The target is a phage tail assembly protein from Veillonella caviae, or possibly one domain of it.

Target sequence: MAQIIKLTKAINISGEELKEIELDFDSLRGLDLLDAEKEARAAGDESVMLMFSMRYQAAVAAKISVLSYDDVLNLKGNDFTRITNAVATFLMKRG

Starting minibinder sequence: SVVDEIERLLRENAGDKEGARRAIEYFAREARRNAGSRPVREVLKVVQSLARRIRGVDDAENVRGVVLMAEVAADLFREALAQ

This is the structural model for those sequences.
């Protein structure tokens, strides 16, 4: 299932203005999660509880959207929080 | 229990930034009070990060997202206290 996150500040990605970002959680593979862990660790994240890490959440968001990791980090604070919260919600589903 | 109280405060304030912030800060104080064990110290780190995170949000949807993370952390706190 894809989730649409409306941005408070439009961004430009590869010459296209985006007012929303699609997060395609159905596309996630275990390899994507391992790659996201590698990215977060390389950026200095040492969290034991990785699912709470904003760096890890941002790396996962990059794997399931058109945004790179750096694109996610450069979002305006409200938009960064909305996107990382959506990832956190997905990761923390119990059941 | 202290965890039941934390969960109640989070639930009651899920869409209210100021109330959620106070609930998360209360959570942090309780976790700090119990930080003699490593599992609780790890929970404390998470809660402190959430306390900082809640200050940066500006709408009810984002507040509810941070509260959800705090509720998950409260479950972990319960488990850590049982060890």
């Amino acid at each position: 299932m894809a989730q649409i996150i409306k941005l408070t500040k439009a961004i430009n990605i590869s010459g296209e203005e985006l007012k929303e970002i699609e997060l395609d959680f159905d596309s996630l593979r275990g390899l994507d999660l391992l790659d996201a862990e590698k990215e977060a660790r390389a950026a200095g994240d040492e969290s034991v509880m990785l699912m709470f890490s904003m760096r890890y959440q941002a790396a996962v968001a990059a794997k399931i959207s058109v945004l790179s990791y750096d694109d996610v980090l450069n979002l305006k604070g409200n938009d960064f929080t909305r996107i990382t919260n959506a990832v956190a919600t997905f990761l923390m589903k119990r059941g | 229990s202290v965890v039941d109280e934390i969960e109640r405060l989070l639930r009651e304030n899920a869409g209210d930034k100021e109330g959620a912030r106070r609930a998360i800060e209360y959570f942090a104080r309780e976790a700090r009070r119990n930080a003699g064990s490593r599992p609780v110290r790890e929970v404390l780190k998470v809660v402190q990060s959430l306390a900082r995170r809640i200050r940066g949000v500006d709408d009810a949807e984002n507040v509810r997202g941070v509260v959800l993370m705090a509720e998950v952390a409260a479950d972990l706190f319960r488990e850590a206290l049982a060890q």

All structures and binding changes described here are computed predictions, not laboratory measurements.

## Position 66

What happens when the binder's Val66, in helix 4, changes to Asn?

Predicted binding is essentially unchanged, so the starting design remains the current lead. Both side chains only graze the target's Asn85. The binder's Asn62 gains a hydrogen bond to that residue, with no evident benefit.

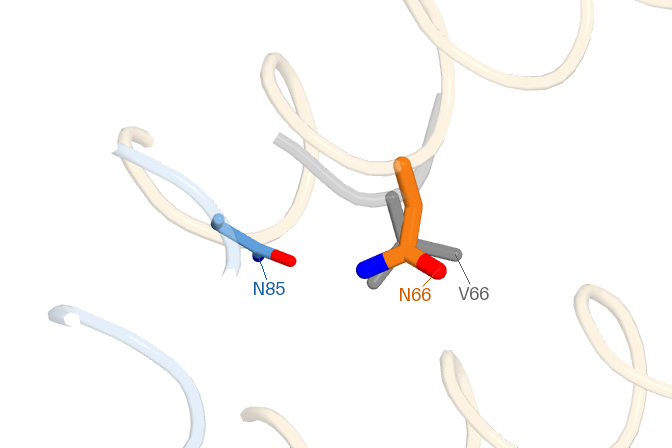
Val66 to Asn beside target Asn85, with the old side chain gray, the new one orange and target residues blue. The close-ups each come from a single predicted structure, whose polar contacts are dashed; a bond that most other predictions lack is treated as absent in the text.

## Position 76

How does the binder respond to Leu76 to Arg, further along helix 4?

The predicted effect is neutral, and the lead stands. Leucine rests against the target's Met49 and Phe52, while arginine keeps only Met49. Its long aliphatic stem may replace enough of leucine's hydrophobic surface.

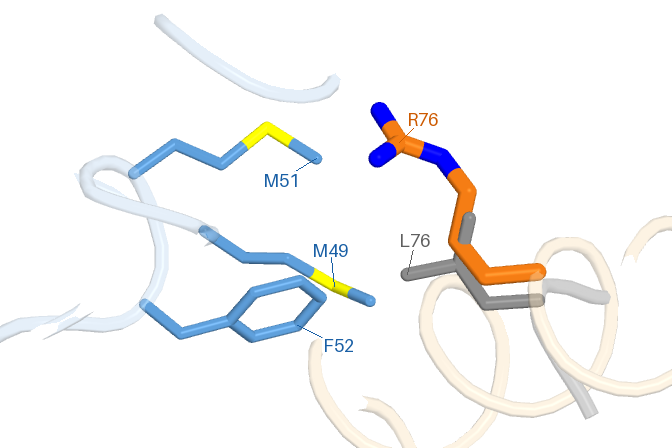
Leu76 to Arg, with target Met49, Met51 and Phe52.

## Position 62

What does Asn62 to Ser do in the binder's helix 4?

This candidate is expected to bind about as well as the lead, which stays. Serine keeps the backbone hydrogen bond to the target's Asn85 but gives up packing against Thr81 and Arg82. The binder's Asp58 also loses its hydrogen bond to target Asn78. These contacts appear dispensable in this design.

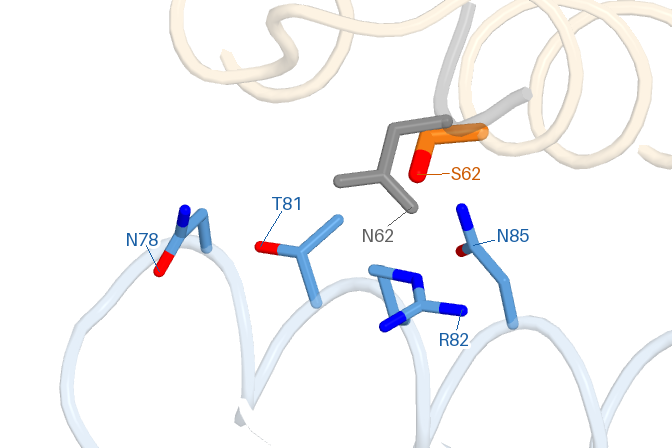
Asn62 to Ser, with target Asn78, Thr81, Arg82 and Asn85.

## Positions 53, 58 and 61

How does the binder fare with Arg53 to Asn, Asp58 to Ser and Glu61 to Asp together?

It is expected to be a weaker binder and is set aside. In the lead, Arg53 of helix 3 lies against the target's Met54 and hydrogen-bonds to Gln57, Thr84 and Asn85. The loop residue Asp58 bonds to target Asn78, and Glu61 forms a salt bridge with target Arg82. Shorter side chains may fall short of these partners, but the candidate cannot be placed reliably on the target, and no single substitution can be blamed.

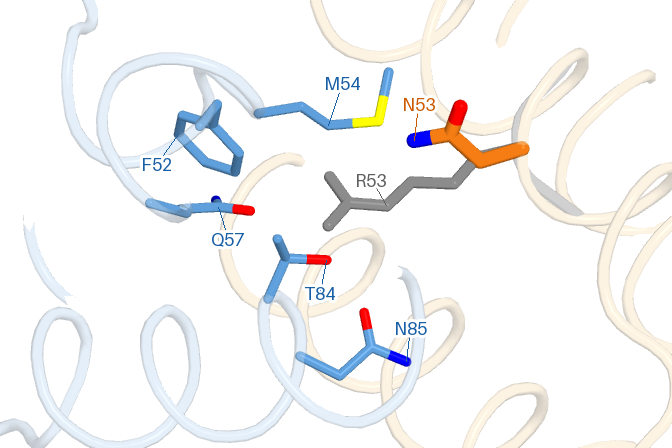
Arg53 to Asn, overlaid on the lead's pose, with target Phe52, Met54, Gln57, Thr84 and Asn85.

## Position 69

What follows from Met69 to Tyr in the binder's helix 4?

The predicted effect is negative, so the lead is kept. Methionine fits among the target's Phe52, Ala88 and Met92, whereas the tyrosine candidate has no dependable modelled pose. A broad, rigid ring may be hard to fit where a flexible chain sits.

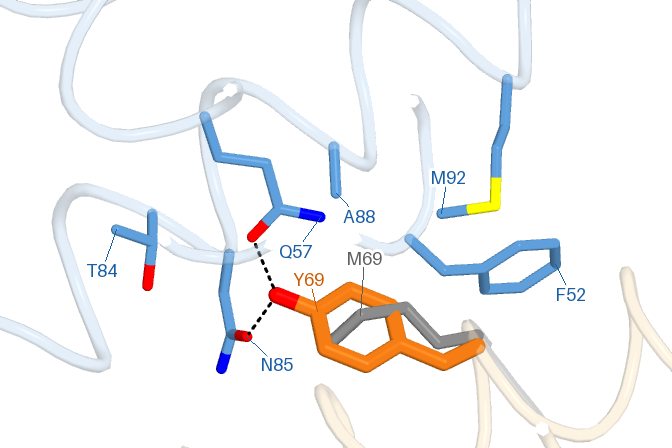
Met69 to Tyr, with target Phe52, Gln57, Thr84, Asn85, Ala88 and Met92.

## Positions 46, 61 and 73

What if the binder takes Val46 to Thr, Glu61 to Arg and Ala73 to Arg?

A much weaker binder is expected, and the lead is unchanged. Val46 in helix 3 normally touches the target's Met49 and Phe52, Ala73 in helix 4 also meets Phe52, and Glu61 pairs with target Arg82. The candidate's placement is uncertain. Polar groups on a hydrophobic patch, crowding at 73 and a positive charge facing Arg82 could each contribute.

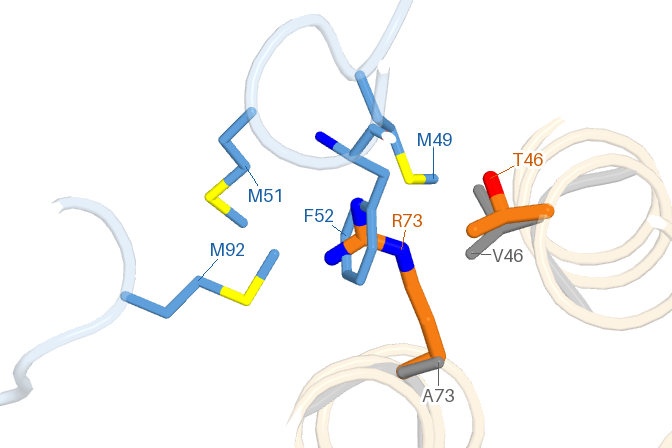
Ala73 to Arg and Val46 to Thr, overlaid on the lead's pose, with target Met49, Met51, Phe52 and Met92.

## Position 65

What comes of Gly65 to Ala in the binder's helix 4?

The predicted effect is strongly positive, and this candidate becomes the current lead. Glycine hardly reaches the target's Asn85, but alanine's methyl group packs against it. The binder's Asn62 now bonds to Asn85 through its side chain instead of through a backbone contact. The methyl probably fills a small gap, and alanine may also steady the helix, since it favors that conformation more than glycine does.

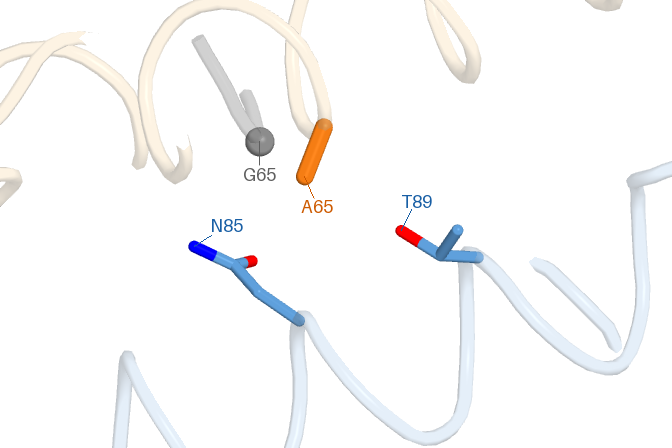
Gly65 to Ala, with target Asn85 and Thr89.

## Position 56

How does Gly56 to Phe, in the binder's helix 3, affect the new lead?

The result is expected to be a stronger binder and takes over as lead, carrying Ala65 and Phe56. Glycine only brushes the target's Thr81, while the ring lies against both Gly77 and Thr81. Because Gly77 has no side chain, it plausibly leaves room for a large flat group. The gain comes despite the binder's Leu68 losing contact with target Met92.

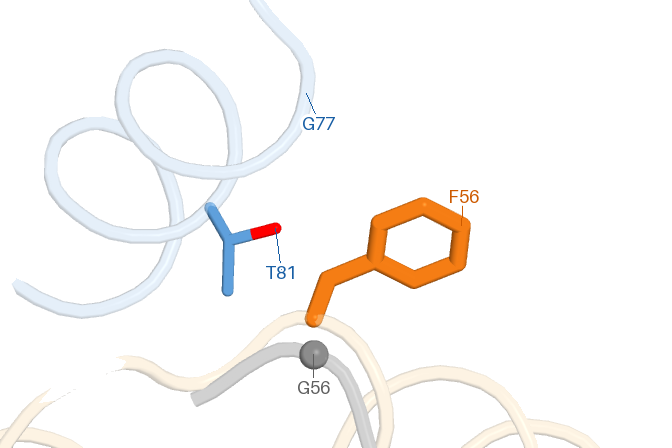
Gly56 to Phe, with target Gly77 and Thr81.

## Positions 53, 56 and 62

What do Arg53 to Glu, Phe56 to Thr and Asn62 to Asp do to the binder?

Together their predicted effect is strongly negative, and none is kept. Glu53 touches the target's Thr81 and still bonds to Asn85, but loses Met54, Gln57 and Thr84. Thr56 makes no lasting contact where the ring covered Gly77 and Thr81. Asp62 trades its hydrogen bond to Asn85 for a salt bridge with target Arg82, while the binder's Asp58 loses its links to Arg82 and Asn78. The new charge pair apparently cannot offset the combined losses.

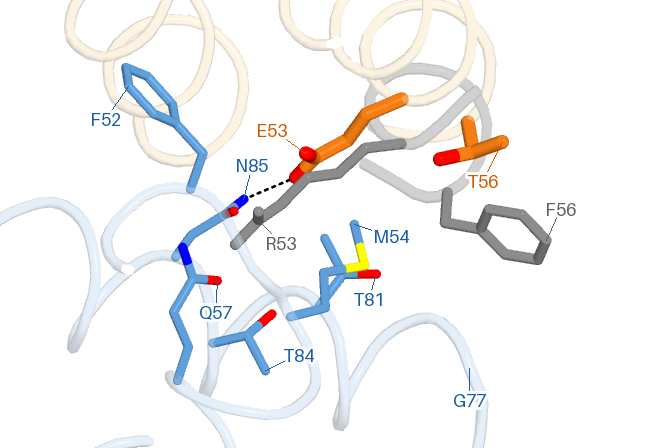
Arg53 to Glu and Phe56 to Thr, with target Phe52, Met54, Gln57, Gly77, Thr81, Thr84 and Asn85.

## Position 69 again

What is the effect of Met69 to Ser in the binder?

This candidate is expected to be a far weaker binder and is dropped. Serine keeps the target's Phe52 but cannot reach Ala88 or Met92. Elsewhere, the binder's Val46 loses target Met49, and Arg53 loses its bond to the backbone of target Thr84. Together with the tyrosine result, this suggests that the site needs both reach and flexibility.

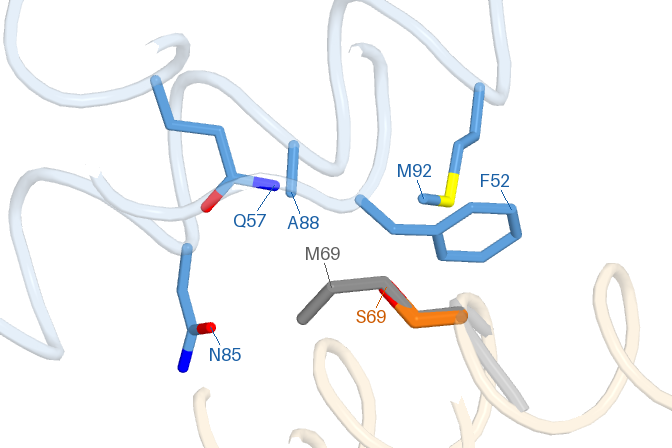
Met69 to Ser, with target Phe52, Gln57, Asn85, Ala88 and Met92.

## Positions 38, 62 and 68

Where do Arg38 to Pro, Asn62 to Ser and Leu68 to Phe leave the binder?

They leave a much weaker predicted binder, so the lead holds. Position 38 has no stable target contact either way. Ser62 only skims the target's Arg82 and Asn85, losing asparagine's hydrogen bond, while Phe68 adds target Met92 to leucine's contacts with Thr89 and Lys93. Proline may disturb helix 3, or the ring may crowd the interface. Serine was harmless in the starting design, but its bond to lose is different here, so the cause stays open.

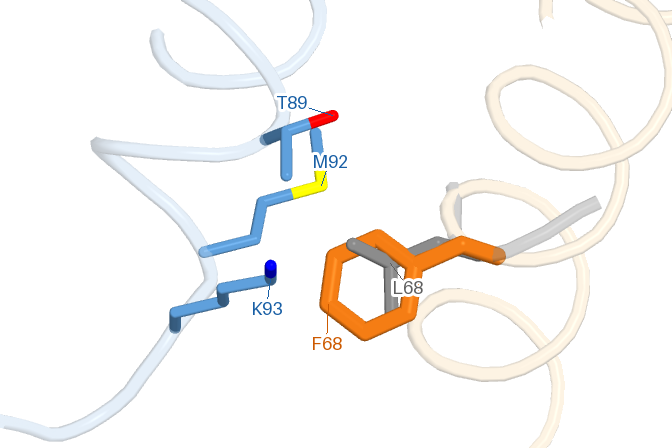
Leu68 to Phe, with target Thr89, Met92 and Lys93.

## Position 53

What does the binder's Arg53 to Lys do by itself?

Its predicted effect is negative, and arginine stays. Lysine keeps the packing on the target's Met54 and the bonds to Gln57, Thr84 and Asn85, and it adds Thr81. However, the bond to Thr84's backbone disappears, and the binder's Phe56 slips off Thr81. In these surroundings, lysine's single amino group may serve the polar cluster less well than arginine's broad guanidinium.

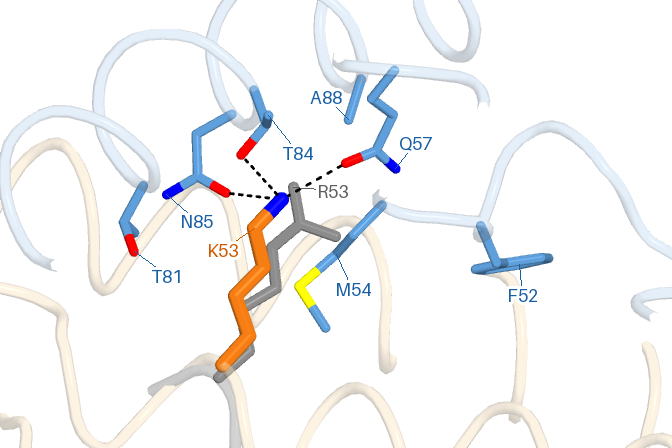
Arg53 to Lys, with target Phe52, Met54, Gln57, Thr81, Thr84, Asn85 and Ala88.

## Position 65 again

How does the binder take Ala65 to Val?

The predicted effect is sharply negative, so alanine is retained. Valine still packs against the target's Asn85, but other contacts shift. The binder's Phe56 loses target Thr81, Asn62 loses its packing on Arg82, and Leu68 moves from Thr89 to Met92. The gap seems to fit one methyl group, with a branched side chain pushing the surfaces out of alignment.

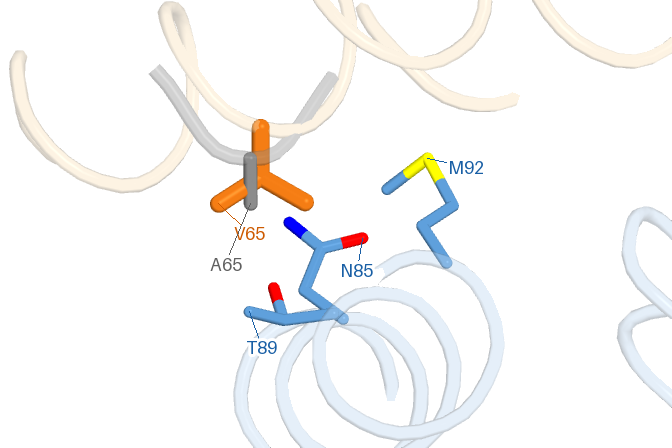
Ala65 to Val, with target Asn85, Thr89 and Met92.

## Position 73

What results from Ala73 to Val in the binder's helix 4?

A weaker binder is expected, and the lead is kept. Both residues touch the target's Phe52. With valine, the binder's Arg53 gives up its bonds to target Thr84, instead bonding to Phe52's backbone and touching Thr81, which Phe56 leaves. Extra bulk against Phe52 may shift the binder enough to disturb these distant contacts.

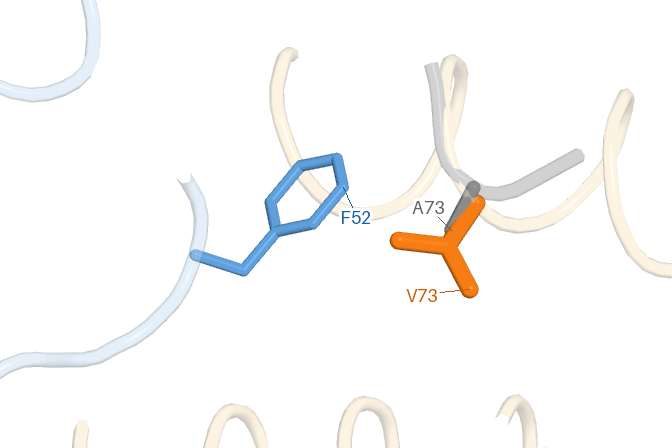
Ala73 to Val, with target Phe52.

## Positions 42, 46 and 68

What happens to the binder with Glu42 to Asp, Val46 to Gln and Leu68 to Val?

The combination has a large negative predicted effect and is not adopted. Asp42 in helix 3 only grazes the target's Val48 and Met49, where glutamate packed against Val48. Gln46 keeps Met49 and Phe52 but brings a polar amide to their hydrophobic surface. Val68 loses leucine's hold on target Thr89 and Lys93. Lost reach and mismatched polarity are both plausible causes.

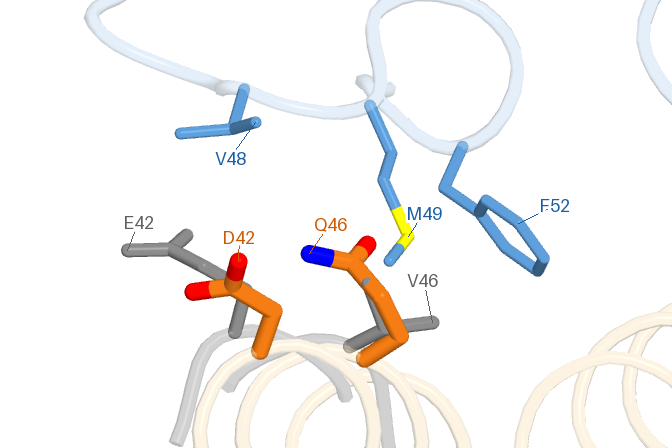
Val46 to Gln and Glu42 to Asp, with target Val48, Met49 and Phe52.

## Position 73 again

And what of the binder's Ala73 to Ile?

This candidate is expected to be a weaker binder too, so alanine stays. Isoleucine reaches the target's Met49 as well as Phe52, yet it brings the same rearrangement as valine: the binder's Arg53 leaves target Thr84 and Phe56 leaves Thr81. An added hydrophobic contact does not seem to repay the crowding.

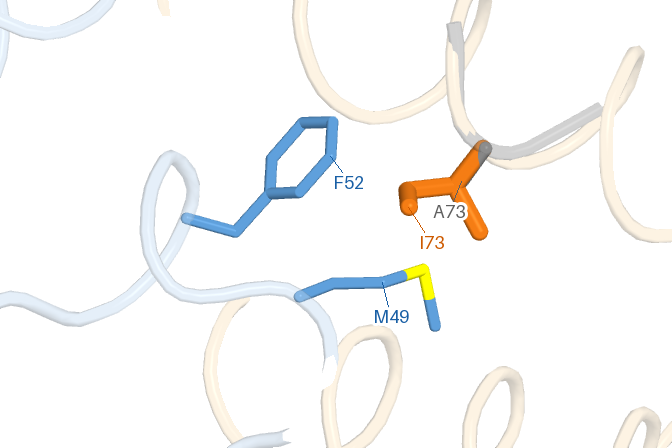
Ala73 to Ile, with target Met49 and Phe52.

## Positions 46, 53 and 69

How does the binder do with Val46 to Ile, Arg53 to Glu and Met69 to Arg?

The predicted effect is heavily negative, and the lead remains. No trustworthy pose emerges, so the new contacts are unknown. Isoleucine adds bulk by the target's Met49 and Phe52, glutamate removes the hydrogen-bond donor serving Gln57, Thr84 and Asn85, and arginine puts a charge among Phe52, Ala88 and Met92. Their separate shares cannot be resolved.

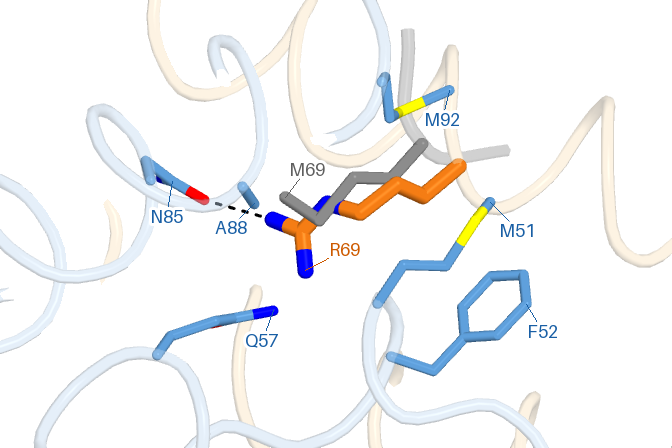
Met69 to Arg, with target Met51, Phe52, Gln57, Asn85, Ala88 and Met92.

## Positions 53, 69 and 76

What do Arg53 to Lys, Met69 to Gln and Leu76 to His do together in the binder?

This candidate is expected to be a stronger binder and becomes the current lead. Lys53 makes the same contacts as when tried alone, and Phe56 again leaves the target's Thr81. Gln69, flexible and close to methionine in length, gives up target Phe52 but keeps Ala88 and Met92 and adds a hydrogen bond to Asn85. His76 spreads over target Met49, Met51 and Phe52, where the previous lead's leucine touches only Phe52. Since lysine alone is unfavorable, the gain probably comes from Gln69, His76 or the way the three interact.

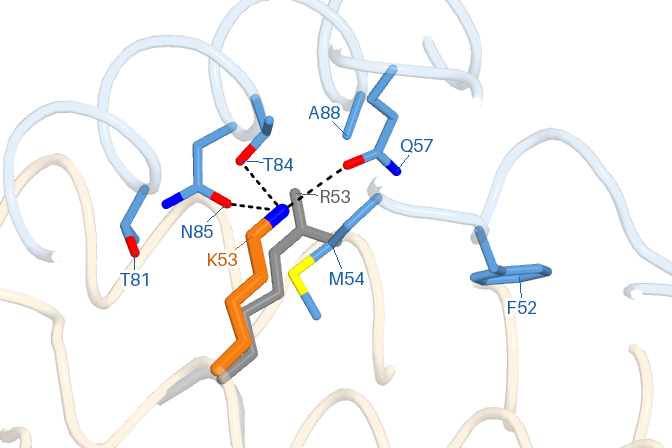
Arg53 to Lys, with target Phe52, Met54, Gln57, Thr81, Thr84, Asn85 and Ala88.

## The resulting design

The best design overall carries Arg53 to Lys, Gly56 to Phe, Gly65 to Ala, Met69 to Gln and Leu76 to His. Its interface is modelled with confidence, and it is expected to be a much stronger binder than the starting design.

Final sequence: SVVDEIERLLRENAGDKEGARRAIEYFAREARRNAGSRPVREVLKVVQSLARKIRFVDDAENVRAVVLQAEVAADHFREALAQ

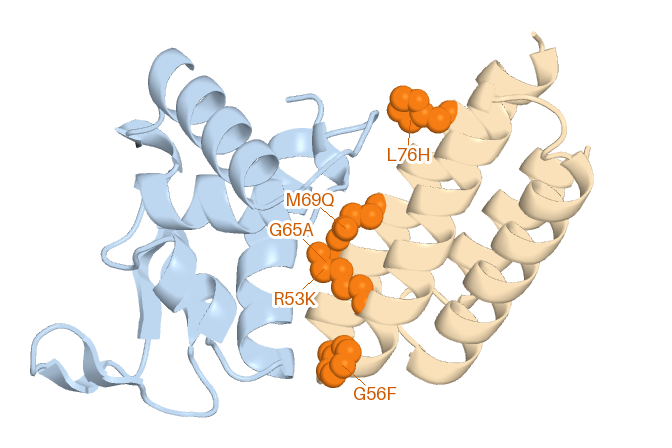
The whole final complex, with the target pale blue, the binder pale orange and the substituted side chains as orange spheres.

## What this target wants

The predictions favor a binder whose helices 3 and 4 cover two neighboring target surfaces. The hydrophobic one, around Val48, Met49, Met51, Phe52 and Met92, is met by the binder's Glu42, Val46, Val72, Ala73 and His76. Position 73 does best small, while 76 accepts varied side chains. Position 69 favors a long, flexible, uncharged residue that reaches target Ala88 and Met92, with Leu68 alongside on Thr89.

The polar surface, formed by the target's Gln57, Thr84 and Asn85, favors a long, positively charged hydrogen-bond donor at binder position 53: arginine, or lysine when accompanied by Gln69 and His76. The clearest single gains come from alanine at 65, against target Asn85, and phenylalanine at 56, over target Gly77. Nearby, the binder's Asn62 bonds to Asn85, and Asp58 and Asp59 pair with target Arg82.

The predictions disfavor branched side chains at 65 and 73, and serine or tyrosine at 69. On the less direct evidence of combined substitutions, they also argue against short or acidic residues at 53 and polar ones at 46.